# Side-chain replacements in a minibinder against a DUF982 protein

The target was a DUF982 domain-containing protein from the Rhizobium/Agrobacterium group. Its binding site was a largely nonpolar helical surface with charged residues at the edges and a loop alongside. The binder was a helical protein of 93 residues.

Target sequence: MHPNEIPKPTEIEWQPVMVTFPDGRVHKICGPLEAFEVLSCEPEDKLYLNAKLCCRLAMERKMSADKARLAFIAATLERMLKVV

Starting binder sequence: SKRKEERKRLIQAIVNSIEDALYELKKEKRKGKLDEKKMDEIIDEYYNKLVAKNPDVSMSLDSFKRNVKELFEALKKGDAGKFIDIMEKVIAQ

Modelled complex:
Amino acid sequence: MHPNEIPKPTEIEWQPVMVTFPDGRVHKICGPLEAFEVLSCEPEDKLYLNAKLCCRLAMERKMSADKARLAFIAATLERMLKVV
Amino acid sequence: SKRKEERKRLIQAIVNSIEDALYELKKEKRKGKLDEKKMDEIIDEYYNKLVAKNPDVSMSLDSFKRNVKELFEALKKGDAGKFIDIMEKVIAQ
């Protein structure tokens, strides 16, 4: 984050997940908004749909960020590799 | 309190190790080289690293291995609810 950028009040963050896509690109996913965007660019499956719903709920403060992160982790294990 | 912070740190270390083990298992499964022996070796490796770095971890190898295997099965079935339920129980201990 640049020094002059202030996160919007609705931005929610979680412990980062480093994800490598099948094309070799690596992303650092720091919250449900970014996770939702990543999942929307991928082919649909059951775990991705659940994770997108959980991320939306977390952004609306209807679900904890921690729970949405777990849903995202489950989804990334289907097609992506987490970089440790 | 210090005890609450230490327990929270140890639980996070357990969660991180479980997640890392799951990623390694998925990686080996994609290679077509994952059998029960290899799965046990990977889980043992991650458990040993966890306890070496965090000697105060209270979770046994048997519990760690059971959690990882059940989570991996939930992933194979696409059962996000089961995955989340198991992880939340680990976090709540």

All structures and effects here were computed by structure prediction, not measured, and real binding may differ.

In the starting model, binder helices 1, 3 and 4 met the target. Each candidate was made from the working design, the best so far, and compared with it. Replacements always refer to binder residues.

## K82A

Binder K82, in helix 4, made no steady contact with the target. Shortening it to alanine left predicted affinity essentially unchanged. The alanine made no contact either, suggesting that this side chain had little part in the interface. The starting sequence remained the working design.

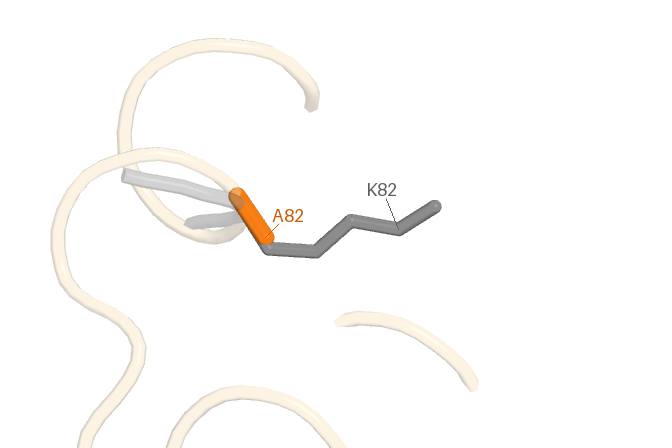
K82A, with no target residue near enough to draw; close-ups show old side chains in gray, new ones in orange and target residues in blue. In every panel, a dashed line is a polar contact in that particular model; only those that persist from model to model count as bonds in the text.

## A80G

Binder A80, in helix 4, rested against target N50. With glycine there, predicted affinity was higher, and the candidate became the working design. G80 only grazed target L47 and N50, so new contacts did not explain the gain. Removing the methyl group may have eased a tight approach or freed the backbone to adjust.

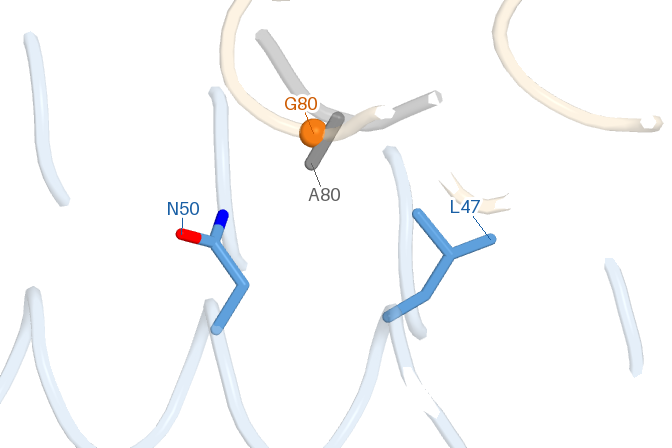
A80G beside target L47 and N50.

## I84F

Binder I84, in helix 4, packed against target K67, L70 and A71. The predicted effect of phenylalanine was strongly negative, and isoleucine was kept. No reliable binding arrangement emerged. The rigid ring probably fitted poorly where a smaller, branched side chain had sat.

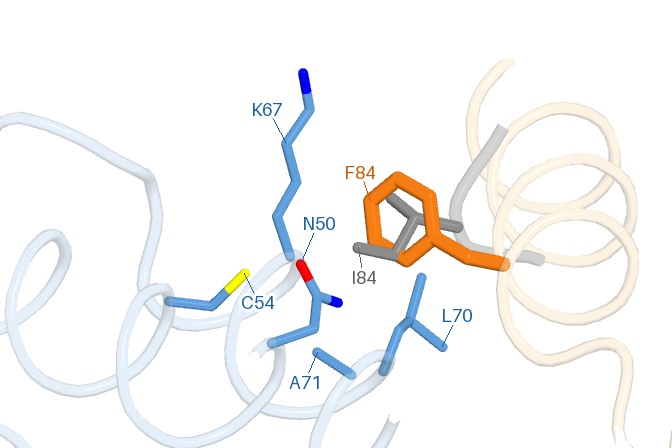
I84F with target N50, C54, K67, L70 and A71.

## Q12L + D79L + F83I + E88R

Binder Q12 in helix 1 brushed target Q15, and the loop residue D79 brushed target L47. In helix 4, F83 lay against target I73, A74 and L77, while E88 formed a salt bridge with target K67. Predicted affinity was much lower for this candidate, which was dropped.

Its placement on the target was uncertain. Losing the aromatic ring and putting a positive charge beside a lysine were both plausible costs, but neither was tested alone.

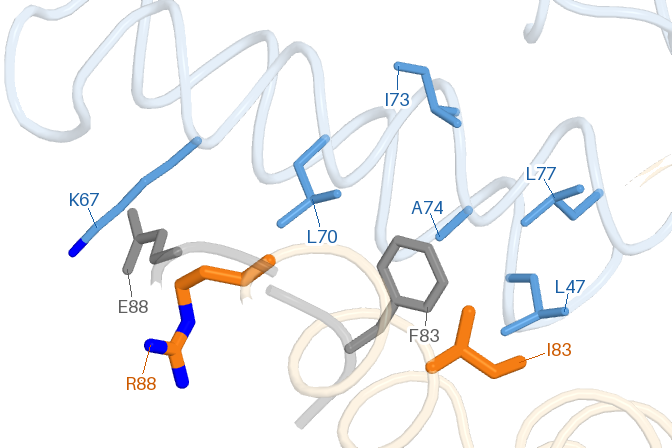
F83I and E88R with target L47, K67, L70, I73, A74 and L77.

## Y23K

Binder Y23, in helix 1, leaned on target L81 in the working design. Lysine had a positive predicted effect and was carried forward.

K23 hydrogen-bonded to the backbone of target M80. Meanwhile, binder E19 lost its packing on target I73 and its salt bridge to target K82, and binder R30 lost a hydrogen bond to the target E78 backbone. The flexible lysine, tipped with a hydrogen-bond donor, may have suited the loop's carbonyl groups well enough to outweigh these losses.

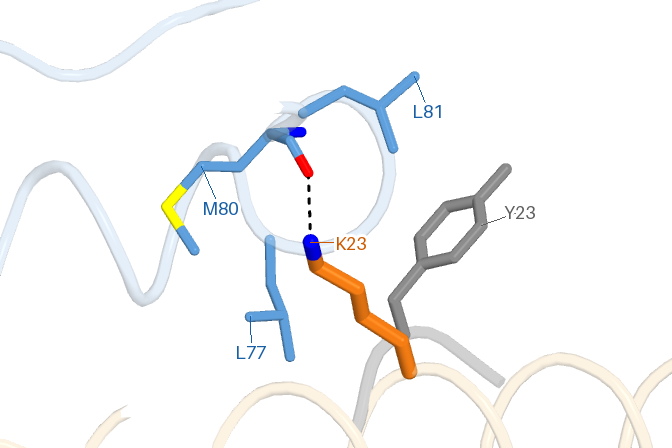
Y23K with target L77, M80 and L81.

## E19S + L22A + K23F + E88Q

In binder helix 1, E19 lightly touched target I73, L77 and M80, L22 packed against target L77, and K23 bonded to the target M80 backbone. Binder E88 paired with target K67. Together the replacements gave far lower predicted affinity and were discarded.

The model could not place this candidate with confidence. It had given up nonpolar bulk, a hydrogen-bond donor and a charge pair at once, so the cause could not be narrowed down.

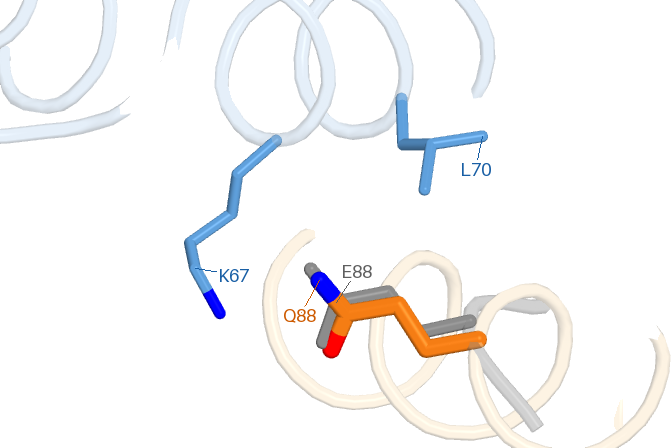
E88Q with target K67 and L70, the candidate overlaid on the earlier design's pose.

## K77N

Binder K77, in helix 3, made only a glancing contact with target K46. The predicted effect of asparagine was neutral, and the working design stood. N77 grazed the same lysine, suggesting that the two positive charges had been too loosely associated for their repulsion to matter.

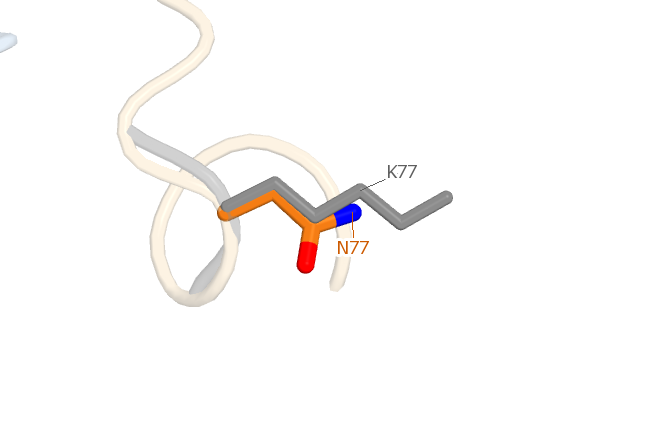
K77N, with no target residue close enough to show.

## I84D

Binder I84 still sat against target K67, L70 and A71. Aspartate lowered predicted affinity sharply and was not adopted. No dependable model of the complex resulted. Although target K67 offered an opposite charge, burying a carboxylate beside leucine and alanine would probably have been costly. Together with I84F, this suggested that both shape and nonpolar character mattered here.

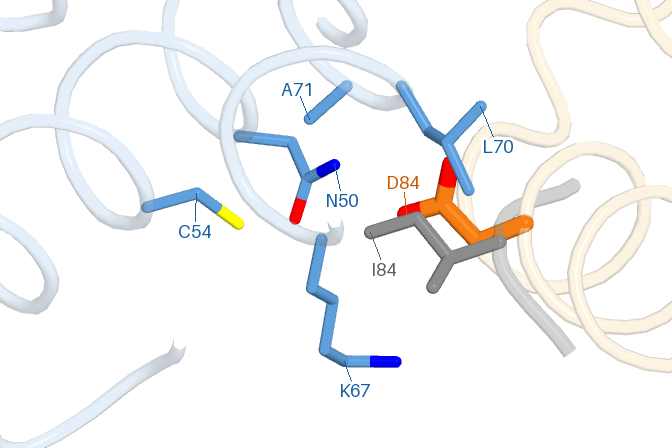
I84D with target N50, C54, K67, L70 and A71.

## E19L + D20K + K26M + V51K

In binder helix 1, E19 skimmed target I73, L77 and M80, and K26 both packed against target E78 and formed a salt bridge with it. Binder D20 in the same helix and V51 in helix 2 had no steady target contacts. Predicted affinity was higher, and all four replacements entered the working design.

L19 now packed against target I73, L77 and V83, and binder K20 and N16 also met V83. M26 kept the packing on target E78, while K51 stayed out of contact. Binder K23 exchanged its hydrogen bond to target M80 for bonds to the backbone of target L77 and L81. Broader nonpolar coverage was a likely benefit, though this candidate could not apportion the credit.

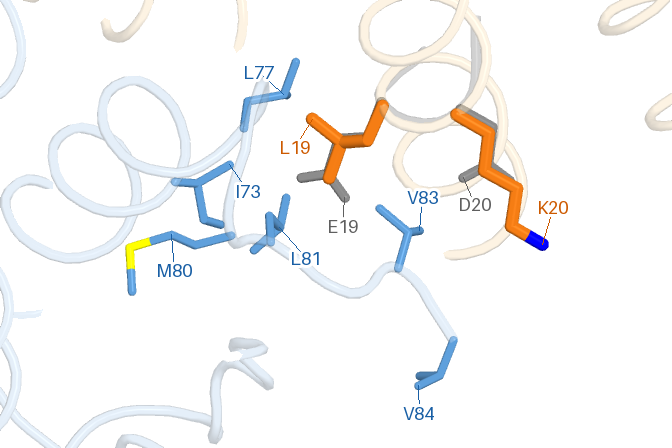
E19L and D20K with target I73, L77, M80, L81, V83 and V84.

## L22Y + M26Q + L75I + M87Q

These binder residues all supplied packing: L22 against target L77, M26 against E78, L75 against A74, and M87 against L70. The combined predicted effect was strongly negative, so the working design was retained.

No trustworthy pose was found. The candidate made several nonpolar side chains more polar and altered the branching of another, and any of these changes could have spoiled the fit.

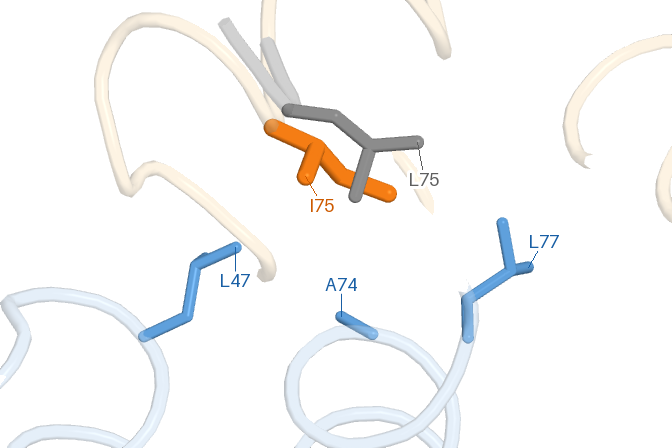
L75I with target L47, A74 and L77, the candidate superimposed on the earlier design's pose.

## M26K

Binder M26 lay against target E78. Restoring the original lysine gave lower predicted affinity, and methionine stayed.

K26 kept the packing and regained the salt bridge, but binder K23 lost its hydrogen bond to target L77, and binder F83 lost its packing on target I73. The charge pair may have favored a slightly different seating that cost more than it returned. This reversal isolated methionine as a useful part of the earlier combination.

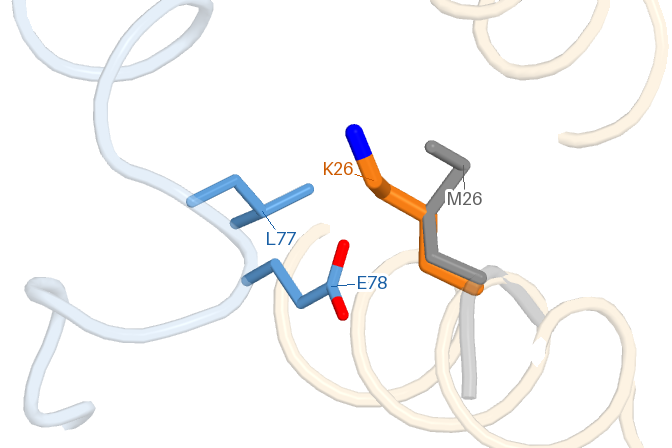
M26K with target L77 and E78.

## N16E + L75F + I84M + E88A

Binder N16 touched target V83, and binder L75 touched target A74. In helix 4, I84 covered target K67, L70 and A71, with E88 paired to K67. Predicted affinity fell far below that of the working design, and the candidate was set aside.

Its binding mode was unresolved. Reshaping position 84 was a suspect, given the earlier single replacements, but crowding at position 75 or the other changes could also have contributed.

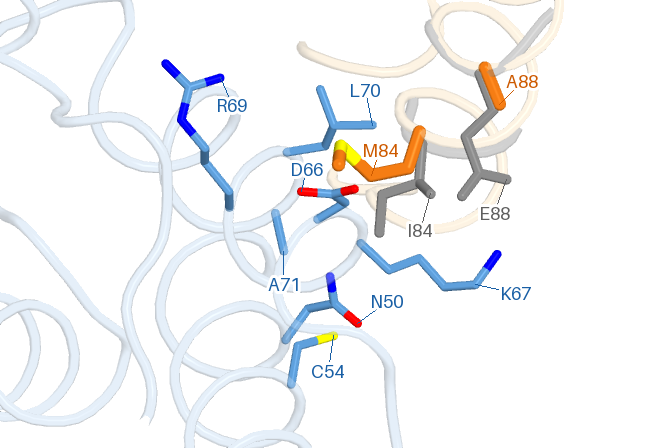
I84M and E88A with target N50, C54, D66, K67, R69, L70 and A71, the candidate laid over the earlier design's pose.

## L19F

Binder L19 packed against target I73, L77 and V83. Phenylalanine made no appreciable difference to predicted affinity, so leucine remained. F19 kept I73 and V83 but contacted target L81 in place of L77, which binder F83 picked up. This patch apparently accepted either large nonpolar side chain by redistributing its contacts.

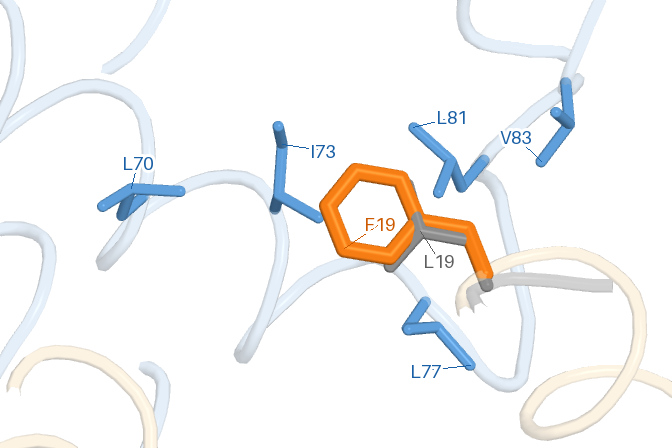
L19F with target L70, I73, L77, L81 and V83.

## N16S + K77R + I84G + E88L

Binder N16 rested on target V83, and binder K77 grazed target K46. Binder I84 packed against target K67, L70 and A71, beside the salt bridge from E88 to K67. The predicted effect was negative, and none of these replacements was kept.

S16, R77 and G84 made only faint contacts, while L88 packed against target K67 and L70. The backbone of binder G80 and G81 gained hydrogen bonds to target N50, and binder D85 paired with K67. However, binder L22 and F83 lost their packing on target L77 and I73, respectively, and K23 lost its bond to L77. Helix 4 may have settled into the space left by isoleucine at the expense of contacts elsewhere, although no single replacement could be blamed.

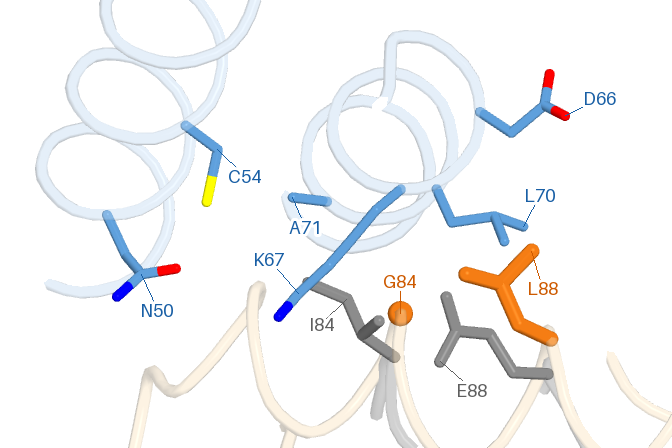
I84G and E88L with target N50, C54, D66, K67, L70 and A71.

## E88Q

Binder E88 formed a salt bridge with target K67. With glutamine, predicted affinity was about the same, and the working design kept glutamate. Q88 merely brushed target K67 and L70. The bridge therefore seemed dispensable, perhaps because water competed for both charges.

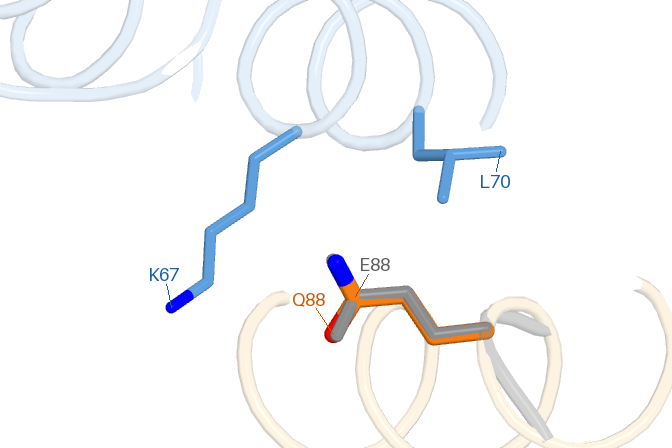
E88Q with target K67 and L70.

## K23F

Binder K23 packed against target L77 and hydrogen-bonded to the backbone of target L77 and L81. Predicted affinity was lower with phenylalanine, so lysine was retained.

F23 only skimmed target L77, E78 and L81, and binder N16 lost its packing on target V83. The ring could not donate those hydrogen bonds and apparently offered little packing in return. Lysine had now outperformed both aromatic residues at this position.

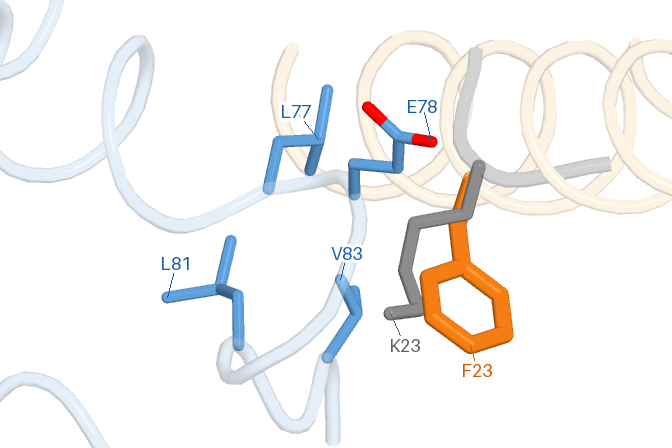
K23F with target L77, E78, L81 and V83.

## The final design

The best design carried E19L + D20K + Y23K + K26M + V51K + A80G. Its predicted affinity was much higher than that of the starting binder, and its interface was modelled with confidence.

Final binder sequence: SKRKEERKRLIQAIVNSILKALKELMKEKRKGKLDEKKMDEIIDEYYNKLKAKNPDVSMSLDSFKRNVKELFEALKKGDGGKFIDIMEKVIAQ

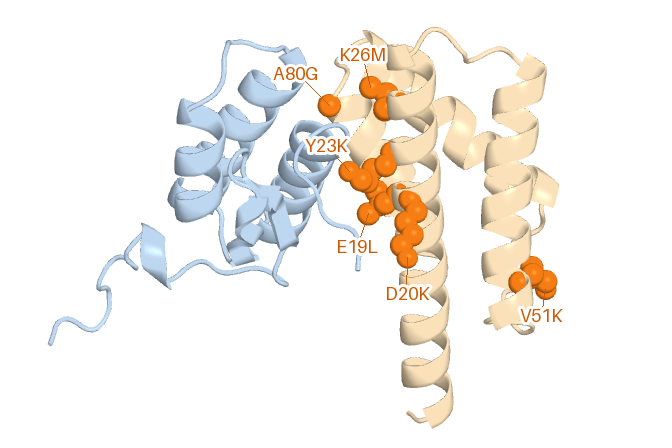
The final complex, with the target in pale blue, the binder in pale orange and side chains that differ from the start as orange spheres.

## What the target wants from a binder

The predictions favored nonpolar coverage of target L70, A71, I73, A74, L77 and V83. Binder L19, L22, L75, F83, I84, M87 and I91 supplied it, with N16 and K20 also resting on V83. Position 19 accepted leucine or phenylalanine. Position 84 was best left as isoleucine, since an aromatic ring or a carboxylate there was heavily penalized. The other packing positions were changed only in groups or not at all, leaving their individual needs less certain.

Near the target loop, the models preferred lysine at binder position 23, where it could reach backbone carbonyls, and methionine at 26, against target E78. Glycine was favored over alanine at binder position 80, near target N50, while positions 77, 82 and 88 tolerated the single replacements tried.

The predictions argued against aromatic residues at position 23 and against trading a good fit for a charge pair: the salt bridge from position 88 added little, and restoring the one from position 26 lowered predicted affinity.